# Variants of a minibinder against a DUF4369 domain-containing protein

The site on this DUF4369 domain-containing protein from Bacteroidota posed a mixed chemical problem. An isoleucine-rich N-terminal strand presented greasy side chains along a polar backbone, while a neighbouring surface combined hydrophobic residues with acidic ones. An 89-residue minibinder had to accommodate both.

Target sequence: MKKIIIIAISVSIIYSCNNSDRIEKLPSGYEVFYEGGSQNRLLKDNELIIDSGLVECKFKNDYLLVSVDTTYSMNPEKINKKNLKYFIQDFKKDNTIKRISYIDLQNIIKEKSLEEIDITK

Starting binder: SLEEEIRRILRENIPGIPPEDEEKIAKAIAKAIEEVEKAGEVGKVKTRRFMLVASNGDRWLIQVIIVQTSPDEIFFRIRIILPRRRKPQ

Modelled complex:
């Protein structure tokens, strides 16, 4: 049975404050789009994975560590590391990031010698 | 093909889109539409969002909404958004 596909296209321009335009490229098609404050974004192959609230995204030894502030605070000095959402990807095992607790992430950092990129501190 | 049609839409509406980003995004959109077709879940809305940096430094956001509206019909909308980083002038 044929499916009917209907396409709607729109183009919009939205003015914003002057922000620094920085892009950090990481392995496996990951990119960080810096938007200011705690509003940075994480992409994988051009698709938004974390659409706002990215705090840190670090890579070492085939591990990607990610932290997100779900309160979306504009004041990074008030971020409590215990209250962030954490994600990890072991590139040898997984093709996407997975949720991990603060405590379990600290344990993996120690076990896998990832202290250089310890985003919990 | 649907992928080629989506590539044309992106190219025509995003000045300076890098060819590798155009290809990646068009493939992902076409695949997402195919997945909705295979699932056959009438009324379930799927949203995908992509970003790219054009050659002049503009950051573009692409929002795609996909829904199977009946057993024989899929609707999708591609919204192409330029959130300007500089004030005009």
């Amino acid at each position: 049975m044929k499916k009917i596909i209907i396409i709607a296209i729109s183009v919009s321009i939205i003015y914003s404050c002057n922000n620094s335009d920085r892009i950090e490229k990481l392995p496996s098609g990951y990119e960080v789009f810096y938007e200011g404050g705690s509003q940075n974004r994480l992409l994988k192959d051009n698709e938004l994975i974390i659409d706002s609230g990215l705090v840190e995204c670090k890579f070492k030894n085939d591990y990607l560590l990610v932290s997100v502030d779900t309160t979306y605070s504009m004041n990074p000095e008030k971020i409590n590391k215990k209250n962030l959402k954490y994600f990890i990807q072991d590139f040898k095992k997984d093709n996407t990031i997975k949720r991990i607790s603060y405590i379990d992430l600290q344990n993996i950092i120690k076990e896998k010698s990832l202290e250089e990129i310890d985003i919990t501190k | 093909s649907l992928e080629e049609e989506i590539r044309r839409i992106l190219r025509e509406n995003i000045p300076g889109i890098p060819p590798e980003d155009e290809e990646k995004i068009a493939k992902a959109i076409a695949k997402a539409i195919e997945e909705v077709e295979k699932a056959g879940e009438v009324g379930k809305v799927k949203t995908r969002r992509f970003m790219l940096v054009a050659s002049n430094g503009d950051r573009w956001l692409i929002q795609v909404i996909i829904v199977q509206t009946s057993p024989d019909e899929i609707f999708f909308r591609i919204r192409i958004i330029l959130p300007r980083r500089r004030k005009p002038q």

All structures and outcomes came from a computational model's assessment of the interface, and none was measured in a laboratory. Each design was compared with its parent, the best design up to that point.

## F to V at position 76

Binder F76, in the third strand, lay against target I5 and I7 and formed backbone hydrogen bonds with I6 and A8. Valine was predicted to be damaging. It retained only the bond to target A8, and binder N13, P71 and R77 also lost contacts. The larger ring probably helped hold the paired strands together.

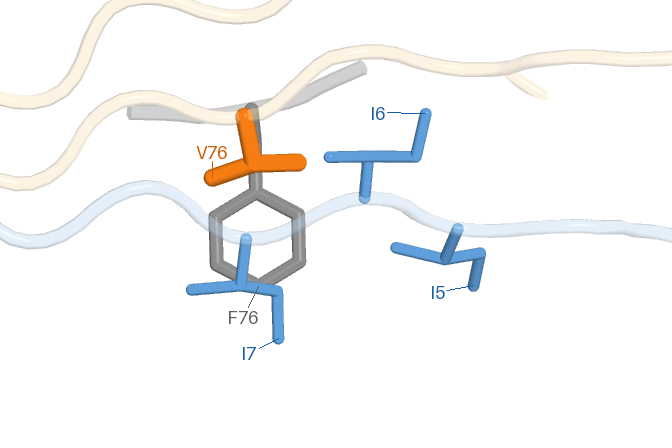
F to V at position 76, with the old side chain in gray, the new one in orange and target I5, I6 and I7 in blue. Each close-up shows one of several predicted models, with close polar atoms joined by dashes; a bond that most other predictions lack is treated as absent in the text.

## I to K at position 80

Further along that strand, binder I80 paired through its backbone with target S10 and S12. With lysine, the design was far less likely to bind, by the model. No reliable bound arrangement emerged, though placing a charge beside the largely hydrophobic target strand may have been costly.

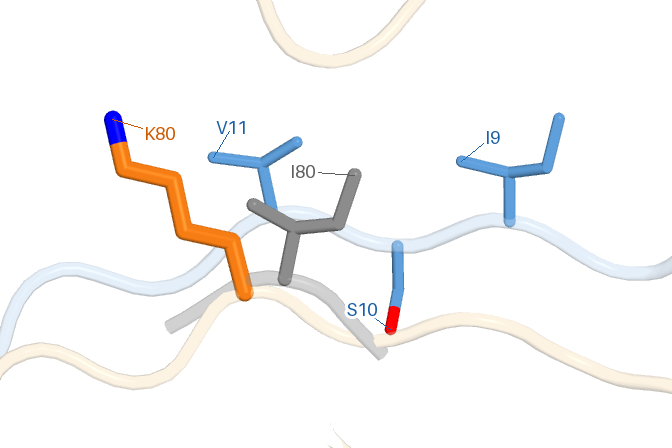
I to K at position 80, superimposed on the parent's pose near target I9, S10 and V11.

## K to R at position 87

Binder K87, in the C-terminal tail, only grazed target N18. The edit was predicted to be tolerated, without benefit, and was not kept. Arginine found no lasting partner, suggesting that this position contributed little.

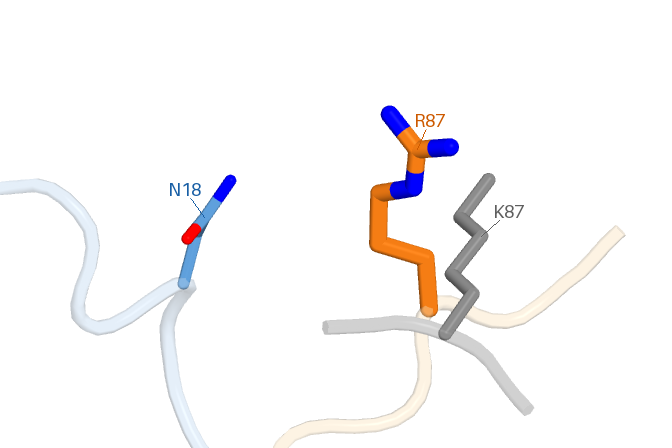
K to R at position 87, shown with target N18.

## E to Y at position 73

At the start of the third strand, binder E73 rested against target I6. Tyrosine left the modelled likelihood of binding about unchanged, and the parent was retained. The ring met target I5 instead, while binder F76 lost that contact and binder P71 lost its bond to target K3. Packing seemed to have been merely redistributed.

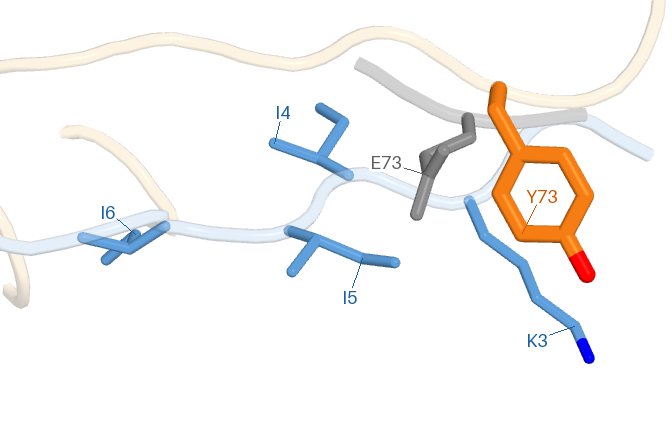
E to Y at position 73, beside target K3, I4, I5 and I6.

## I to M at position 9 and R to S at position 86

Binder I9, in the first helix, contacted the target's own I9, and binder R86 in the tail brushed target Y15. Together the edits were predicted to be damaging. Methionine reached target I6 as well as I9, serine lightly touched target N18, and contacts around target K3 rearranged. These shifts offered no clear explanation, and neither edit could be blamed individually.

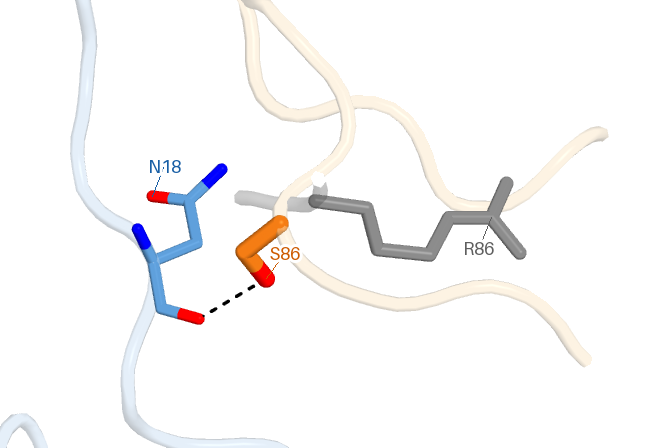
R to S at position 86, shown with target N18.

## R to D at position 49 and R to P at position 84

In the first strand, binder R49 paired with the backbone of target L48 and formed a salt bridge with target D51. Binder R84, in the third strand, lay against target I13 and Y15 and shared backbone hydrogen bonds with I14 and S16. The model rated this design much less likely to bind and could not place it reliably. Aspartate could have repelled target D51, and proline lacks the amide hydrogen used in strand pairing, but the effects were not separated.

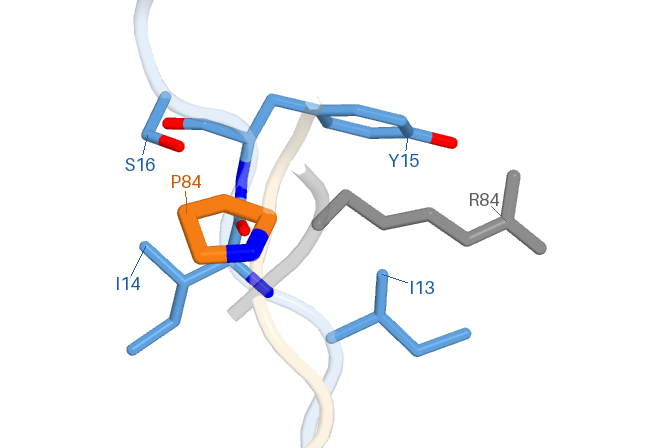
R to P at position 84, overlaid on the parent's pose beside target I13, I14, Y15 and S16.

## G to Y at position 57

Binder G57, in the second strand, had no persistent contact with the target. Tyrosine was predicted to be severely damaging. No dependable complex was obtained, so contacts could not explain the result. The binder's fold may have needed glycine's small size or backbone flexibility.

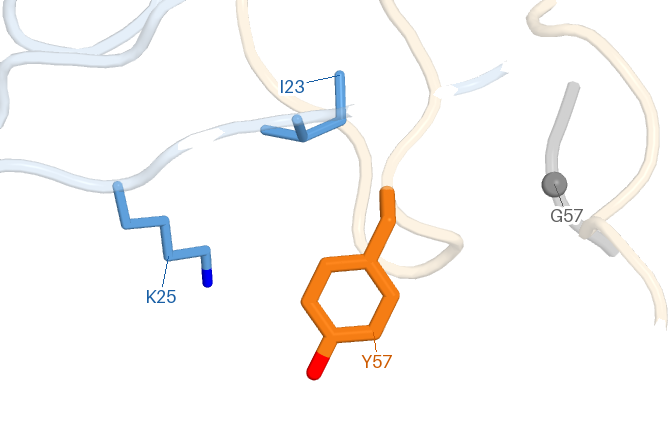
G to Y at position 57, placed on the parent's pose near target I23 and K25.

## F to S at position 50

Binder F50, in the first strand, sat against target N46 and E47. By the model, serine made binding far less likely. The binder's placement became uncertain, plausibly because a small polar group could not replace the ring's broad packing surface.

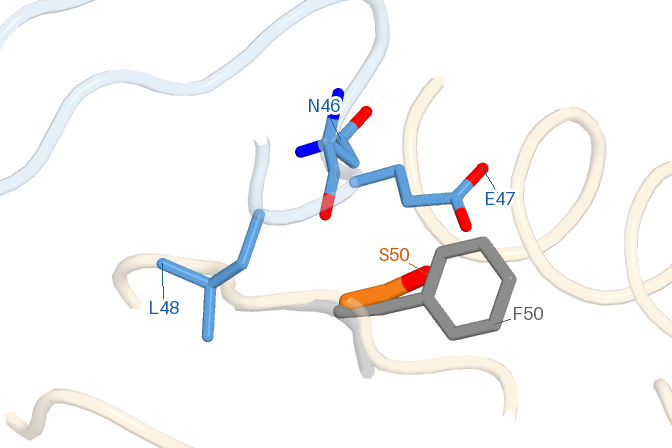
F to S at position 50, superimposed on the parent's pose with target N46, E47 and L48.

## I to Y at position 81

Binder I81, in the third strand, touched target S12 and I14. The edit was predicted to be damaging. Tyrosine kept those contacts and some new packing appeared nearby, but binder R84 lost its backbone pairing with target I14 and S16. The bulkier ring may have loosened this end of the strand pair.

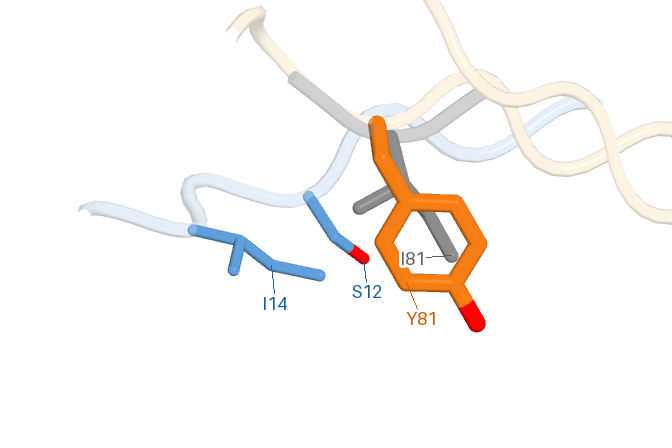
I to Y at position 81, beside target S12 and I14.

## F to T at position 50

This edit replaced binder F50, the ring against target N46 and E47, with a residue common in strands. The predicted damage was large, and the model gave no trustworthy complex. Taken with serine, threonine suggested that the position needed hydrophobic bulk, for which strand preference was no substitute.

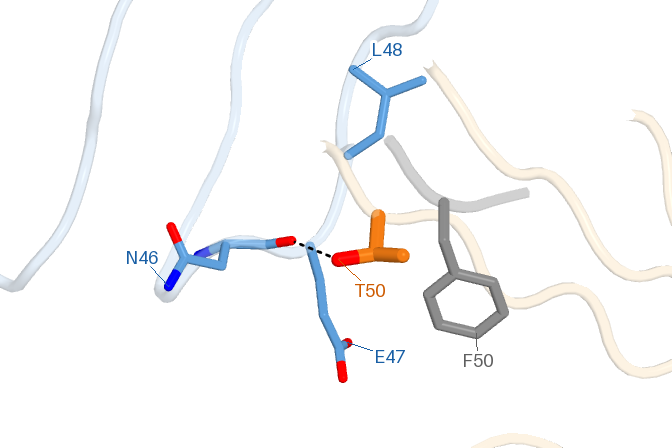
F to T at position 50, shown with target N46, E47 and L48.

## R to I at position 84 and R to M at position 86

Binder R84 lay along the target from I13 to S16, whereas binder R86 only skimmed target Y15. Replacing both left the design much less likely to bind, by the model. Its contacts could not be assigned with confidence. Loss of R84's long side chain, or of positive charge near an acidic target surface, might have been responsible.

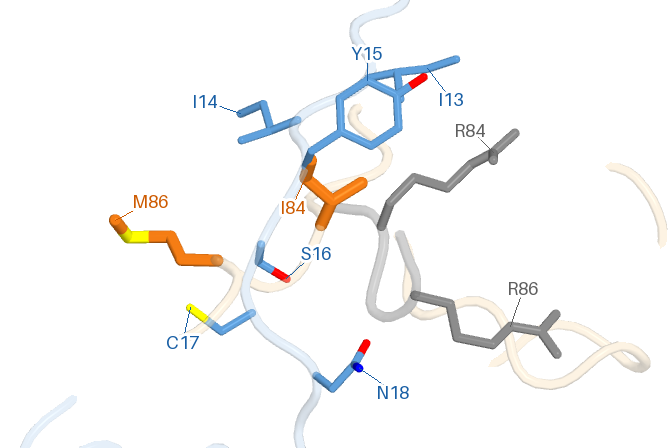
R to I at position 84 and R to M at position 86, overlaid on the parent's pose along target I13 to N18.

## E to M at position 73

Binder E73, which lay against target I6, was exchanged for a flexible, uncharged residue. The edit was predicted to be tolerated but brought no gain, so the parent stood. Methionine made no stable contact with the target, and binder P71 lost its bond to target K3. Since glutamate, tyrosine and methionine fared alike, this side chain probably mattered little.

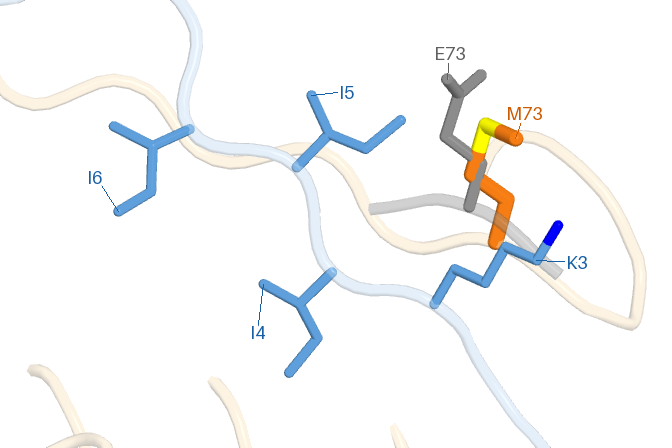
E to M at position 73, beside target K3, I4, I5 and I6.

## D to A at position 21

In the second helix, binder D21 touched target N46 and hydrogen-bonded to it. Alanine was predicted to be advantageous, and this design became the parent. A21 made only faint contact with target N46, while binder K24 now packed against its salt-bridge partner, target D45. Removing a negative charge near target D45 and E47 probably outweighed the lost hydrogen bond.

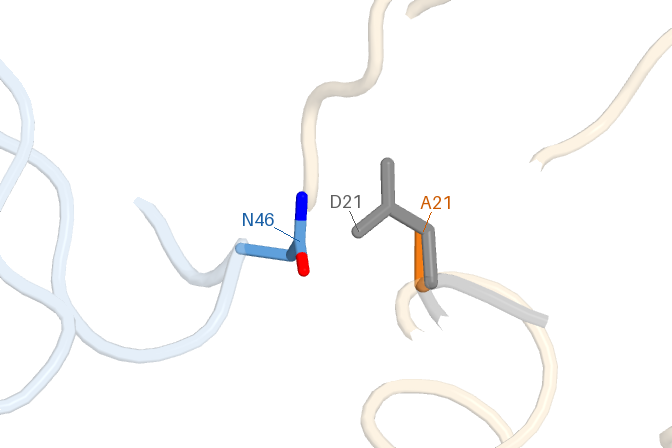
D to A at position 21, shown with target N46.

## F to K at position 50 and R to W at position 84

In the new parent, binder F50 still rested on target N46 and E47, and binder R84 lay against target I13 and Y15 while pairing with I14 and S16. The two edits made binding far less likely, by the model, and left no reliable bound structure. Lysine's charge may have suited position 50 poorly, and tryptophan may have been too bulky at position 84, but either or both could have caused the loss.

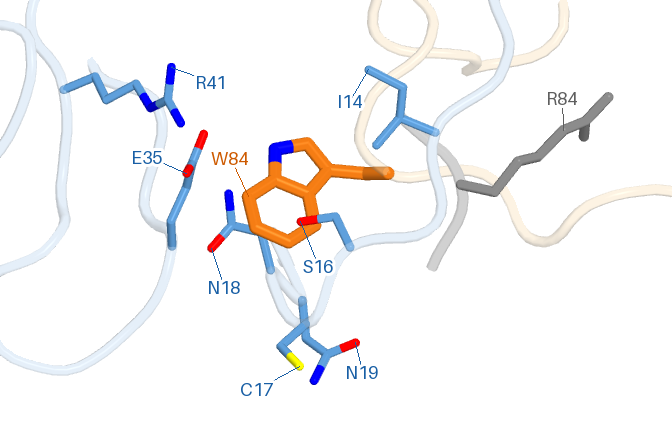
R to W at position 84, superimposed on the parent's pose near target I14, S16, E35 and R41.

## L to T at position 2 and R to A at position 79

Binder L2, at the start of the first helix, grazed target I5, and binder R79, in the third strand, had only marginal contact with target S10. This design was more likely to bind, by the model, and both edits were carried forward alongside A21. Threonine lightly touched target I4, and alanine stayed at the edge of S10. Elsewhere, binder I78 gained packing against target I9 and binder R59 engaged target D21, while binder F76 lost target I5 and binder M51 lost target R41. Smaller side chains may have let the two proteins settle differently, but neither edit was tested alone.

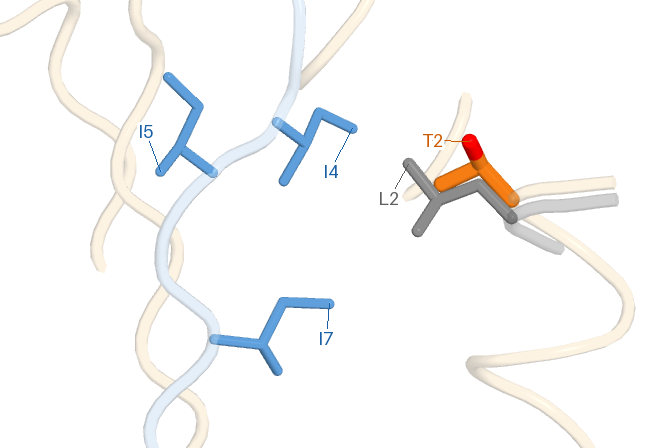
L to T at position 2, beside target I4, I5 and I7.

## P to K at position 83

Binder P83, near the end of the third strand, made only glancing contact with target I14 and S16. The model predicted lysine to be advantageous, and this design became the parent. K83 formed a salt bridge with target E35, although it also lay close to the like charge of target R41. Its neighbour, binder L82, gained packing against target I13. The new charge pair probably helped, and removing proline may also have allowed a more regular strand.

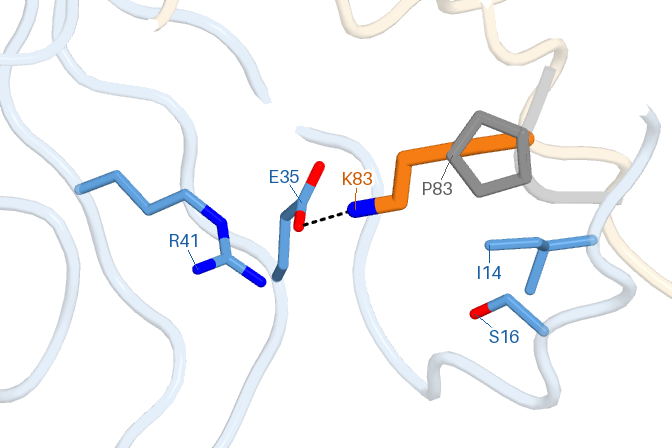
P to K at position 83, shown with target I14, S16, E35 and R41.

## R to M at position 86

In this parent, binder R86 lay against target Y15 and shared a backbone hydrogen bond with S16. With methionine, the design was about as likely to bind, by the model, and the edit was not kept. M86 preserved both contacts and added packing against target S16 and C17. The charge therefore seemed dispensable here. This pointed to position 84 as the likelier source of damage when the same edit accompanied R to I there, although the parents differed.

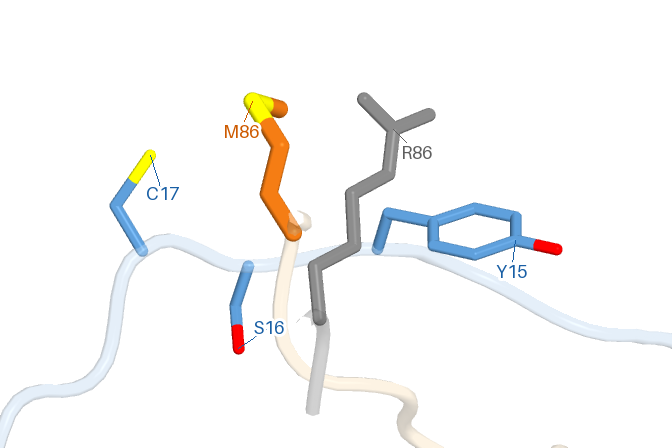
R to M at position 86, with the parent overlaid on the new pose beside target Y15, S16 and C17.

## The final design and what the target favored

The best design overall carried L to T at position 2, D to A at position 21, R to A at position 79 and P to K at position 83. By the model, it was far more likely to bind than the starting binder, and its interface was predicted with confidence.

Final binder: STEEEIRRILRENIPGIPPEAEEKIAKAIAKAIEEVEKAGEVGKVKTRRFMLVASNGDRWLIQVIIVQTSPDEIFFRIAIILKRRRKPQ

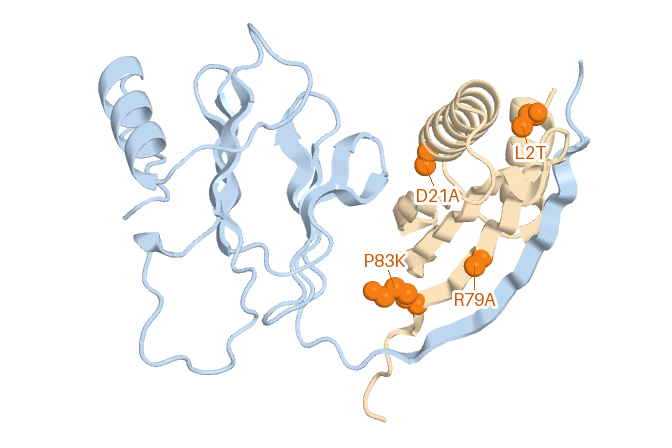
The whole final complex, with the target in pale blue, the binder in pale orange and the side chains that differ from the start as orange spheres.

The predictions favored a binder strand paired along the target's N-terminal strand, with backbone hydrogen bonds running from the even-numbered binder positions 72 to 86 onto target I4 to S16. Along it, they preferred phenylalanine to valine at position 76, isoleucine to lysine at 80, and isoleucine to tyrosine at 81. Every design that replaced binder R84 was predicted to be severely damaged, though each also carried a second edit.

On the neighbouring target surface, the predictions favored a large hydrophobic side chain at binder position 50, next to M51 and V53, which together covered target I23, F33, L43 and L48. The acidic target residues D21, E35, D45 and E47 were met by binder K24, R48, R59, K83 and R85. In keeping with that pattern, lysine was preferred to proline at binder position 83, and alanine to aspartate at 21.

Binder positions 73, 86 and 87 tolerated the single edits tried. The predictions argued against polar residues in place of F50, a large ring in place of G57, a positive charge at position 80, proline in the pairing strand and an acidic side chain facing target N46.